Changes to a nanobody against a transglycosylase SLT domain-containing protein

The target was a transglycosylase SLT domain-containing protein from Gammaproteobacteria, possibly a single domain of it.

Target sequence: MKGVAFGISLSLIPLSSMAADCFDMAGRDYKIDPDLLRAISWQESRFKIDAIGRNPVTGYGSGLMQIDSQHFNELSRYGIKPDHLLSDACLNIYTGAYYLAQA

Starting nanobody, numbered sequentially along the chain: QVQLVESGGGLVQPGGSLRLSCAASGFTFSIQIMSWVRQAPGEGFEWVSSIMGRRIRLDGDSAKGRFTTSRDDAKNTLYLQMSNLQPEDTGVYYCATLRSFGDGPYFDSWGQGTQVTVSS

Modelled complex:
């Protein structure tokens, strides 16, 4: 296997480690396969913690799990601020898992 | 249906500690965001804290640095560990679900509360 093309590994951010742990923790707490949560995050954001995805109908998605802006009023009642969904990977992952568990 | 029963309140001196408990039934406890809310005498309701899953704790200004919210999903129980209590923490403490139905109105469920009194 040549060249771990991982100059990326040199950009290895502790955030990625913490994000990986949080998929497992959220999966345990919500009884969701952690690999499903990972697959969703890859599909939604390519694992980019600060991703913004435009949605012309509902507003926009935020972060790893693309938390839809239509939920922000509810989340604020729990003390969850929208900008933290772009900077706190574990909060974002847990929030995504929460909405999956409600469905 | 949904039942939330708070306990563990009482009279403490300033600087003291209490641990509140909330026994939950009638819903799938492990998937709900759970909250503590309080009401001081003659005041409105104040959000104290919320917990999502076991790890994500969200604290209001009154709770930061002094109160720790936790849950035991196997026992369907929510906890509030309070430390360094002051007279302004006096009030009735409620365990609550602040659930949402999509874009519709919230459906809130609250317990009957437990009294915390911090005498100066």
């Amino acid at each position: 296997m040549k060249g771990v093309a991982f100059g990326i590994s040199l950009s290895l951010i502790p955030l990625s480690s913490m994000a990986a742990d949080c998929f497992d923790m959220a999966g345990r707490d919500y009884k969701i396969d952690p690999d499903l949560l990972r697959a969703i995050s890859w599909q939604e954001s390519r694992f980019k913690i600060d991703a913004i995805g435009r949605n012309p109908v509902t507003g926009y998605g935020s972060g790893l799990m693309q938390i839809d802006s239509q939920h922000f009023n509810e989340l604020s009642r729990y003390g969850i601020k929208p900008d933290h969904l772009l900077s706190d990977a574990c909060l974002n992952i847990y929030t995504g898992a929460y909405y999956l568990a409600q469905a | 249906q949904v039942q939330l029963v708070e306990s563990g309140g009482g009279l403490v001196q300033p600087g003291g500690s209490l641990r509140l408990s909330c026994a939950a039934s009638g819903f799938t406890f492990s998937i709900q965001i759970m909250s503590w809310v309080r009401q001081a005498p003659g005041e409105g309701f104040e959000w104290v804290s919320s917990i999502m899953g076991r790890r994500i704790r969200l604290d209001g200004d009154s709770a930061k640095g002094r109160f720790t919210t936790s849950r035991d999903d196997a026992k369907n129980t929510l906890y509030l560990q309070m430390s360094n209590l002051q007279p302004e923490d006096t009030g009735v403490y409620y365990c609550a679900t602040l659930r949402s139905f999509g874009d519709g109105p919230y459906f809130d469920s609250w317990g009957q509360g437990t009294q915390v009194t911090v005498s100066s």

Every structure and outcome here is a computed prediction, with no measured affinity behind it.

The first round combined I31F, R54I, S100H and D103N, and greatly underperformed the starting design, our initial reference, in silico. In CDR1, F31 kept the isoleucine's contacts with target Y30, A101 and Q102. In CDR2, I54 escaped a like charge at target R28 but gave up the salt bridge to D29, while the CDR3 changes added almost nothing. Binder M52 and I56 also lost hydrophobic contacts, so the cause was ambiguous.

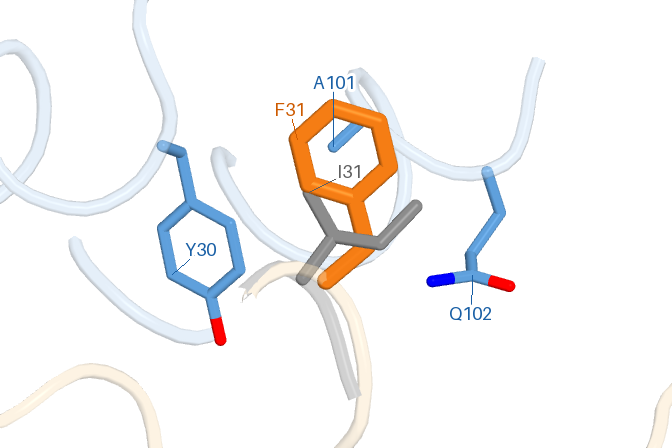
I31F beside target Y30, A101 and Q102, with the old side chain gray, the new one orange and target residues blue. Dashes in these pictures mark polar contacts in a single prediction; some don't hold up in repeat predictions, and the text doesn't count them.

Round 2 paired M52L with I56V in CDR2 and fell far below the reference in silico. M52 had rested against target Y94, T95 and Y98, and I56 against C90, L91 and Y94. The variant could not be placed reliably, perhaps because these shorter side chains fitted that largely hydrophobic patch less well.

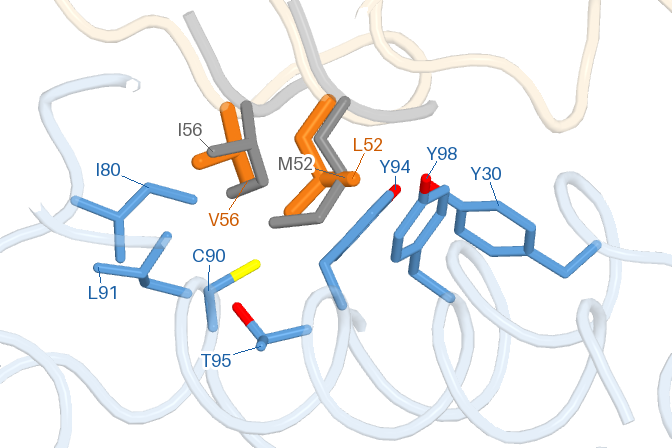
M52L and I56V near target L91, Y94 and Y98.

With S30H, I33F, R55I and L58F, round 3 underperformed badly and yielded no dependable binding mode. Binder I33 and L58 had both leaned on target Y78, and R55 on M25 and Y94. Two new phenyl rings may have crowded Y78, though neither was tested alone.

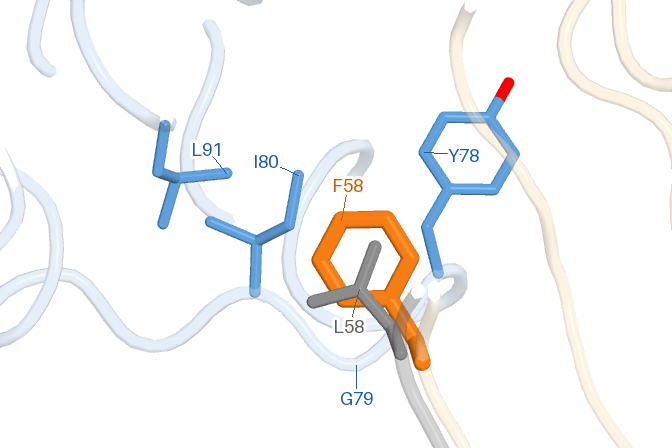
L58F near target Y78, I80 and L91.

R99A in round 4 performed on a par with the reference and was not kept. This CDR3 arginine had only grazed target E74 and Y78, so it seemed dispensable. Binder S50 gained a hydrogen bond to the Y78 backbone and L98 reached E74, while D108 lost its salt bridge to target R77.

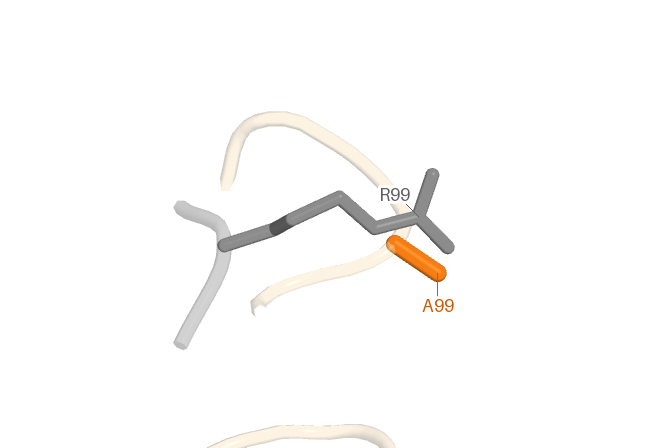
R99A, with the old binder laid onto the new pose.

Round 5 tried S50N, which underperformed by a wide margin and left the complex poorly defined. The CDR2 serine had sat against target Y78, where there may have been too little room for an amide.

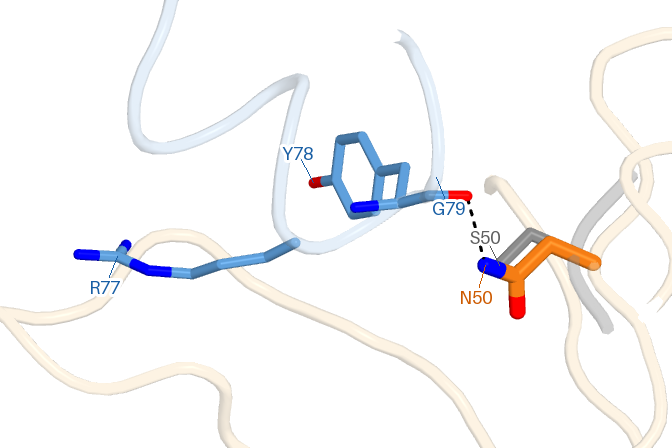
S50N near target R77, Y78 and G79.

I31T and L98F, in round 6, also underperformed heavily, without a trustworthy pose. Binder I31 had touched target Y30 and A101, and L98 in CDR3 had touched Y78. Either lost hydrophobic surface at 31 or added bulk at 98 could have been responsible.

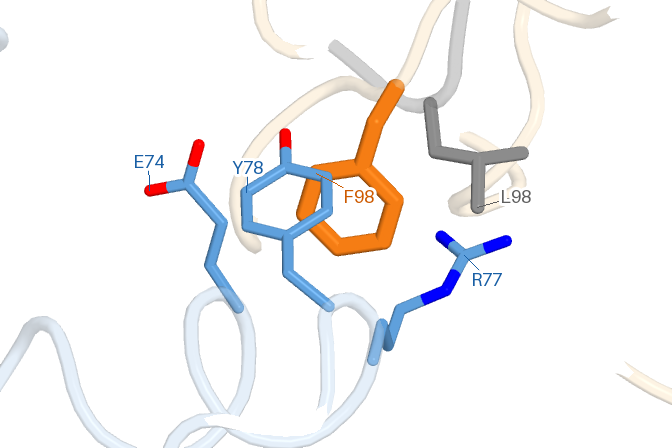
L98F near target E74, R77 and Y78, with the variant laid onto the earlier design's pose.

Round 7 brought G53D and Y106W, and the variant severely underperformed. Binder G53 had made a backbone hydrogen bond to target Y30, and Y106 had lain against E74 and R77. The new placement was uncertain, but an aspartate so near target D29 could plausibly have been repelled.

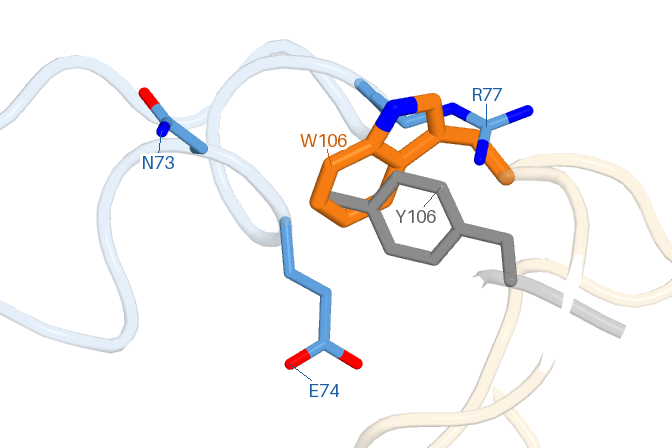
Y106W near target N73, E74 and R77, with the variant laid onto the earlier design's pose.

In round 8, S50T plainly underperformed the reference. Threonine stayed against target Y78 and added a hydrogen bond to its backbone, but binder G53 lost its bond to Y30. Even one extra methyl may have nudged CDR2, consistent with a tight site.

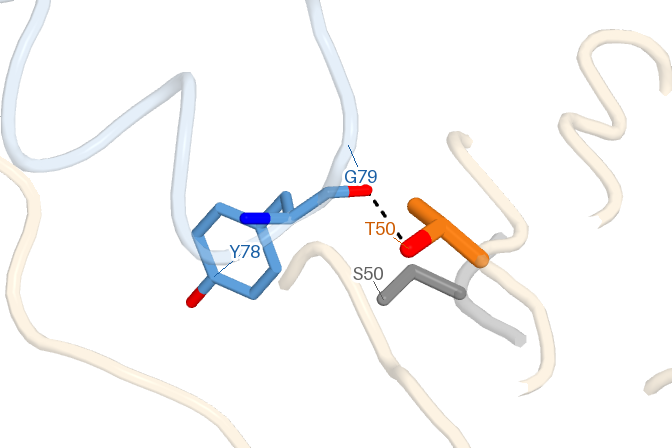
S50T beside target Y78 and G79.

Round 9 combined I31Y, I56F, L98R and Y106H, and underperformed by a long way. Binder R98 traded target Y78 for a salt bridge to E74, Y31 lost A101, and H106 lost E74, while F56 kept the isoleucine's partners. Binder M52 shifted from T95 and Y98 to I80, and R55 from M25 to a salt bridge with D29. The new ion pairs apparently did not repay the lost packing.

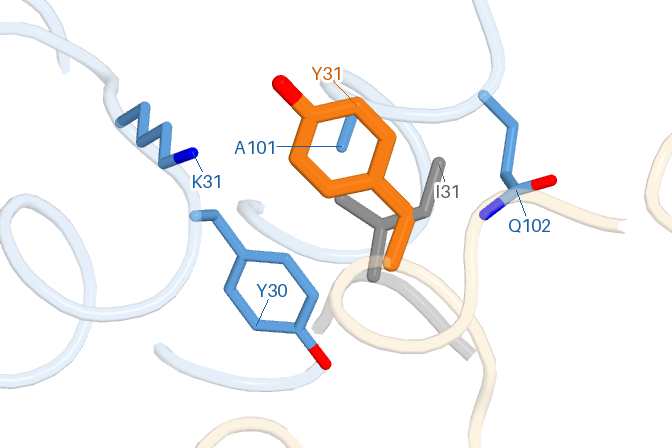
I31Y near target Y30, A101 and Q102.

S50K with Y106E, in round 10, greatly underperformed and gave no credible complex. Lysine was another larger residue in the apparently tight space by target Y78, and glutamate put a negative charge where the tyrosine had touched target E74. Either could have hurt.

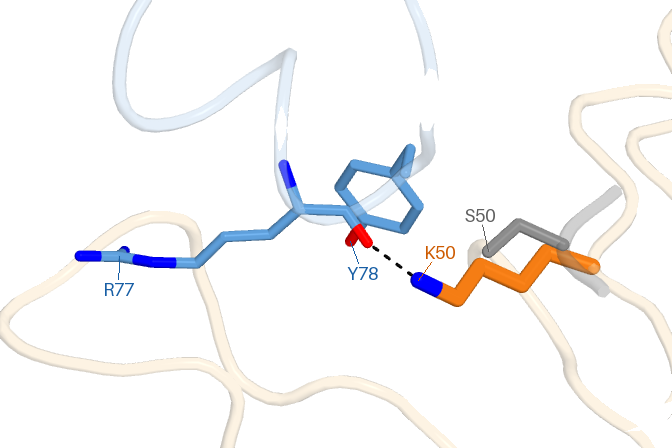
S50K near target R77 and Y78.

Round 11 introduced Q32N and M52I, which together outperformed the reference in silico and were carried forward. Binder N32 lost the glutamine's hydrogen bond to target Q102, while I52 kept Y94 and exchanged T95 and Y98 for I80. Binder S50 and T97 gained hydrogen bonds to Y78 and F101 reached E74, although D108 lost R77. The branched isoleucine may have seated the binder better, but the two changes were not separated.

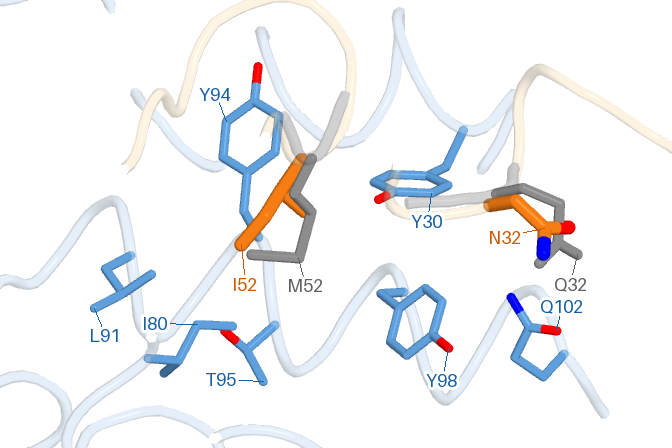
M52I and Q32N near target I80, Y94, Y98 and Q102.

In round 12, F107K outperformed that design and became the reference. The CDR3 phenylalanine had lain against target R77 and Y78, yet the lysine made no lasting contact. Binder N32 now bonded to Q102, S35 met Y78 and L58 met G79, while S50, I56 and T97 each gave up a contact. The benefit was probably indirect, with removal of the ring letting the interface resettle.

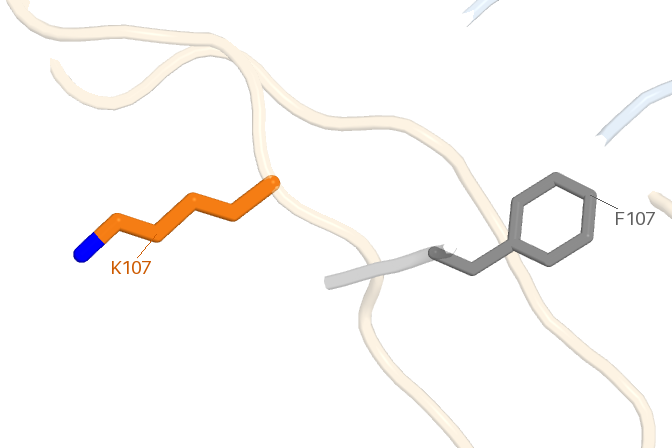
F107K, with the old binder laid onto the new pose.

R54K and Y106L, in round 13, roughly matched the reference and were not retained. Binder K54 met target D29 just as the arginine had. Y106 by now lay against target E74, Y98, Y99 and Q102, and leucine kept all but E74, suggesting that an aliphatic side chain was enough there.

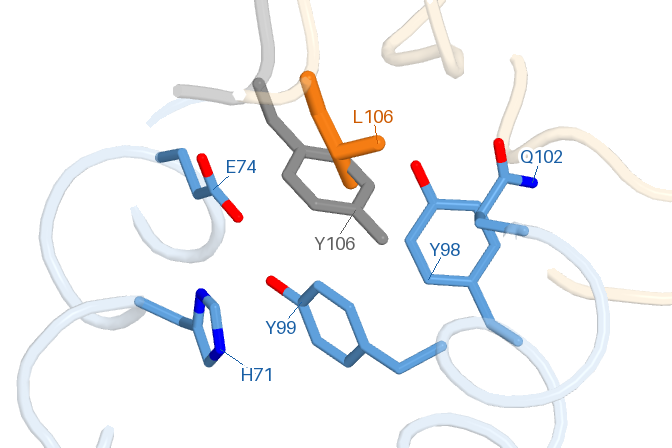
Y106L near target E74, Y98, Y99 and Q102.

Round 14 combined I33L, G53I, Y106E and D108E, and underperformed sharply. Binder E106 lost the tyrosine's packing and faced a like charge at target E74, whereas E108 preserved the aspartate's hold on R77 and Y78. L33 swapped target Y98 for I80. I53 pressed against D29, Y30 and Y94, while binder I31 and R54 lost their backbone hydrogen bonds. Repulsion and a displaced CDR2 were both plausible causes.

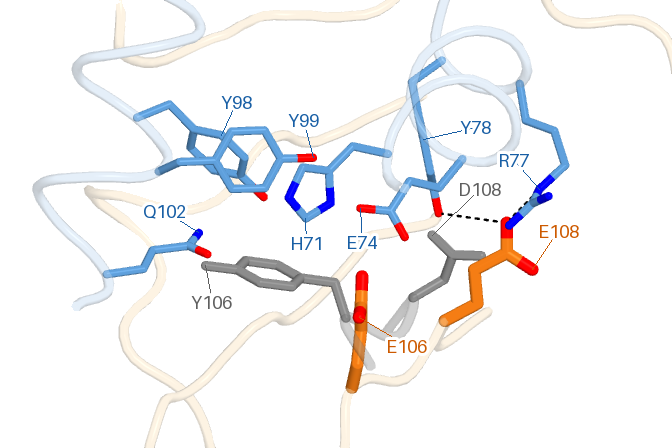
Y106E and D108E near target E74, R77, Y78 and Y98.

For round 15 the changes were S30F and D108N, and the design underperformed greatly. Binder F30 found new contacts with target Y30 and K31. The neutral N108, however, lost both the salt bridge to R77 and the hydrogen bond to Y78, and binder N32 let go of Q102. Removing that charge was the likelier cause.

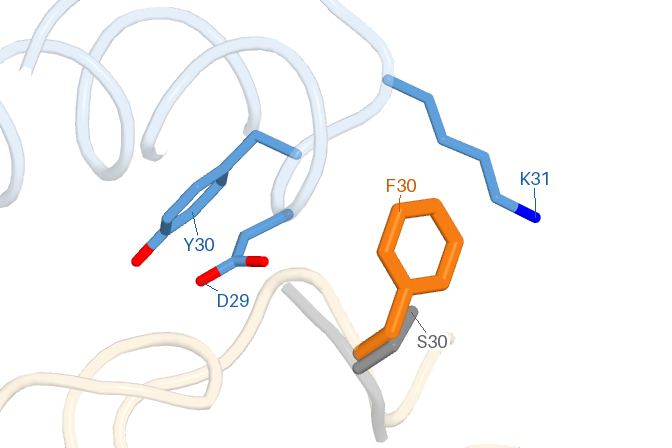
S30F near target D29, Y30 and K31.

Round 16 made R55T, S100K, P105L and Y106L, a set that outperformed the reference in silico and replaced it. Binder T55 gave up target M25 and the salt bridge to D29, but hydrogen-bonded to D29 and Y94 and nestled against the latter. K100 reached the backbone of Q102, which serine had only brushed. L105 stayed clear of the target, and L106 covered Y98, Y99 and Q102. The new hydrogen bonds offered a reasonable explanation, though no change was isolated.

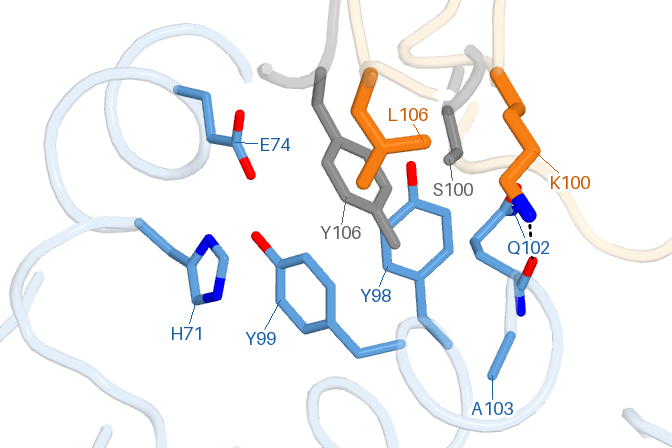
Y106L and S100K near target Y98, Y99, Q102 and A103.

G53I and D108T, in round 17, underperformed the new reference by a large margin. Binder I53 again pressed on target D29, Y30 and Y94, and again I31 and R54 lost their backbone bonds, to Q102 and D29 respectively. T108 hydrogen-bonded to E74 and Y78 but could not form the salt bridge to R77.

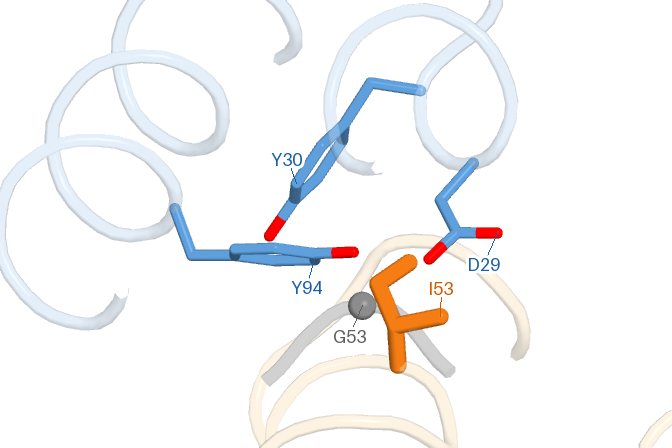
G53I beside target D29, Y30 and Y94.

Round 18 tested K100R with L106R, which clearly underperformed. Binder R100 kept the bond to the target Q102 backbone. R106 gained a salt bridge to E74 and still touched Y98 and Y99, but it lost Q102, as did the backbone of binder I31. The ion pair seemed not to compensate for that looser hold.

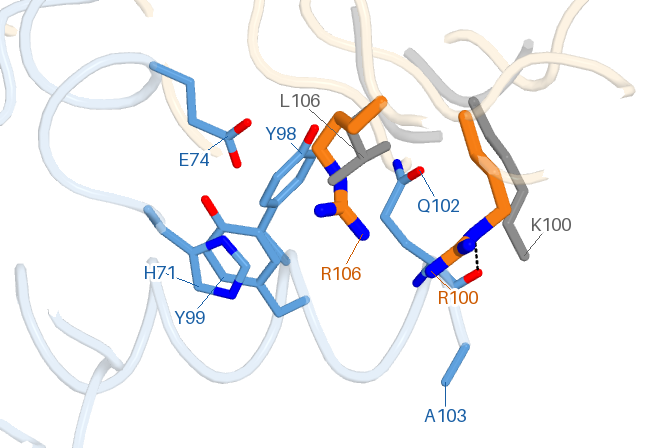
L106R and K100R near target E74, Y98, Y99 and Q102.

The best design was the one from round 16, carrying Q32N, M52I, R55T, S100K, P105L, Y106L and F107K. It far outperformed the start in silico, with a confidently predicted interface.

Final sequence: QVQLVESGGGLVQPGGSLRLSCAASGFTFSINIMSWVRQAPGEGFEWVSSIIGRTIRLDGDSAKGRFTTSRDDAKNTLYLQMSNLQPEDTGVYYCATLRKFGDGLLKDSWGQGTQVTVSS

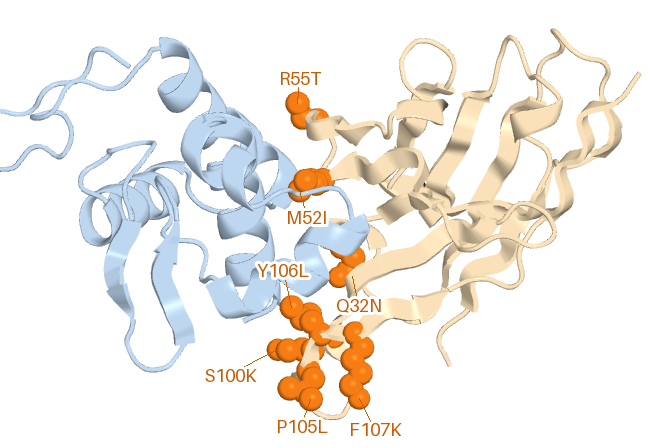
The whole final complex, with the target pale blue, the binder pale orange and side chains that differ from the start as orange spheres.

The predictions favored a binder that closely surrounded target Y78, using I33, S35, W47, S50, T97, L98 and D108. Position 50 did best as serine, and 108 as an acid able to pair with target R77. Aliphatic side chains at binder 52, 56 and 58 covered the patch of target I80, L91 and Y94, and shape seemed to matter, since M52I appeared in a gain and M52L in a loss. Near target D29 and Y30, the predictions favored glycine at 53, a basic residue at 54 and threonine at 55. Around target Q102, they favored isoleucine at 31, hydrogen bonds from N32 and K100, and leucine or tyrosine at 106, which also covered Y98 and Y99. Binder 107 did better as a non-contacting lysine than as phenylalanine.

The things to avoid, by these predictions, were anything larger than serine at 50, a side chain at 53, a charged residue at 106 and a neutral one at 108, though only the first was tested alone. Extra aromatic bulk or a new salt bridge offered no computed advantage when existing packing and backbone hydrogen bonds were lost along the way.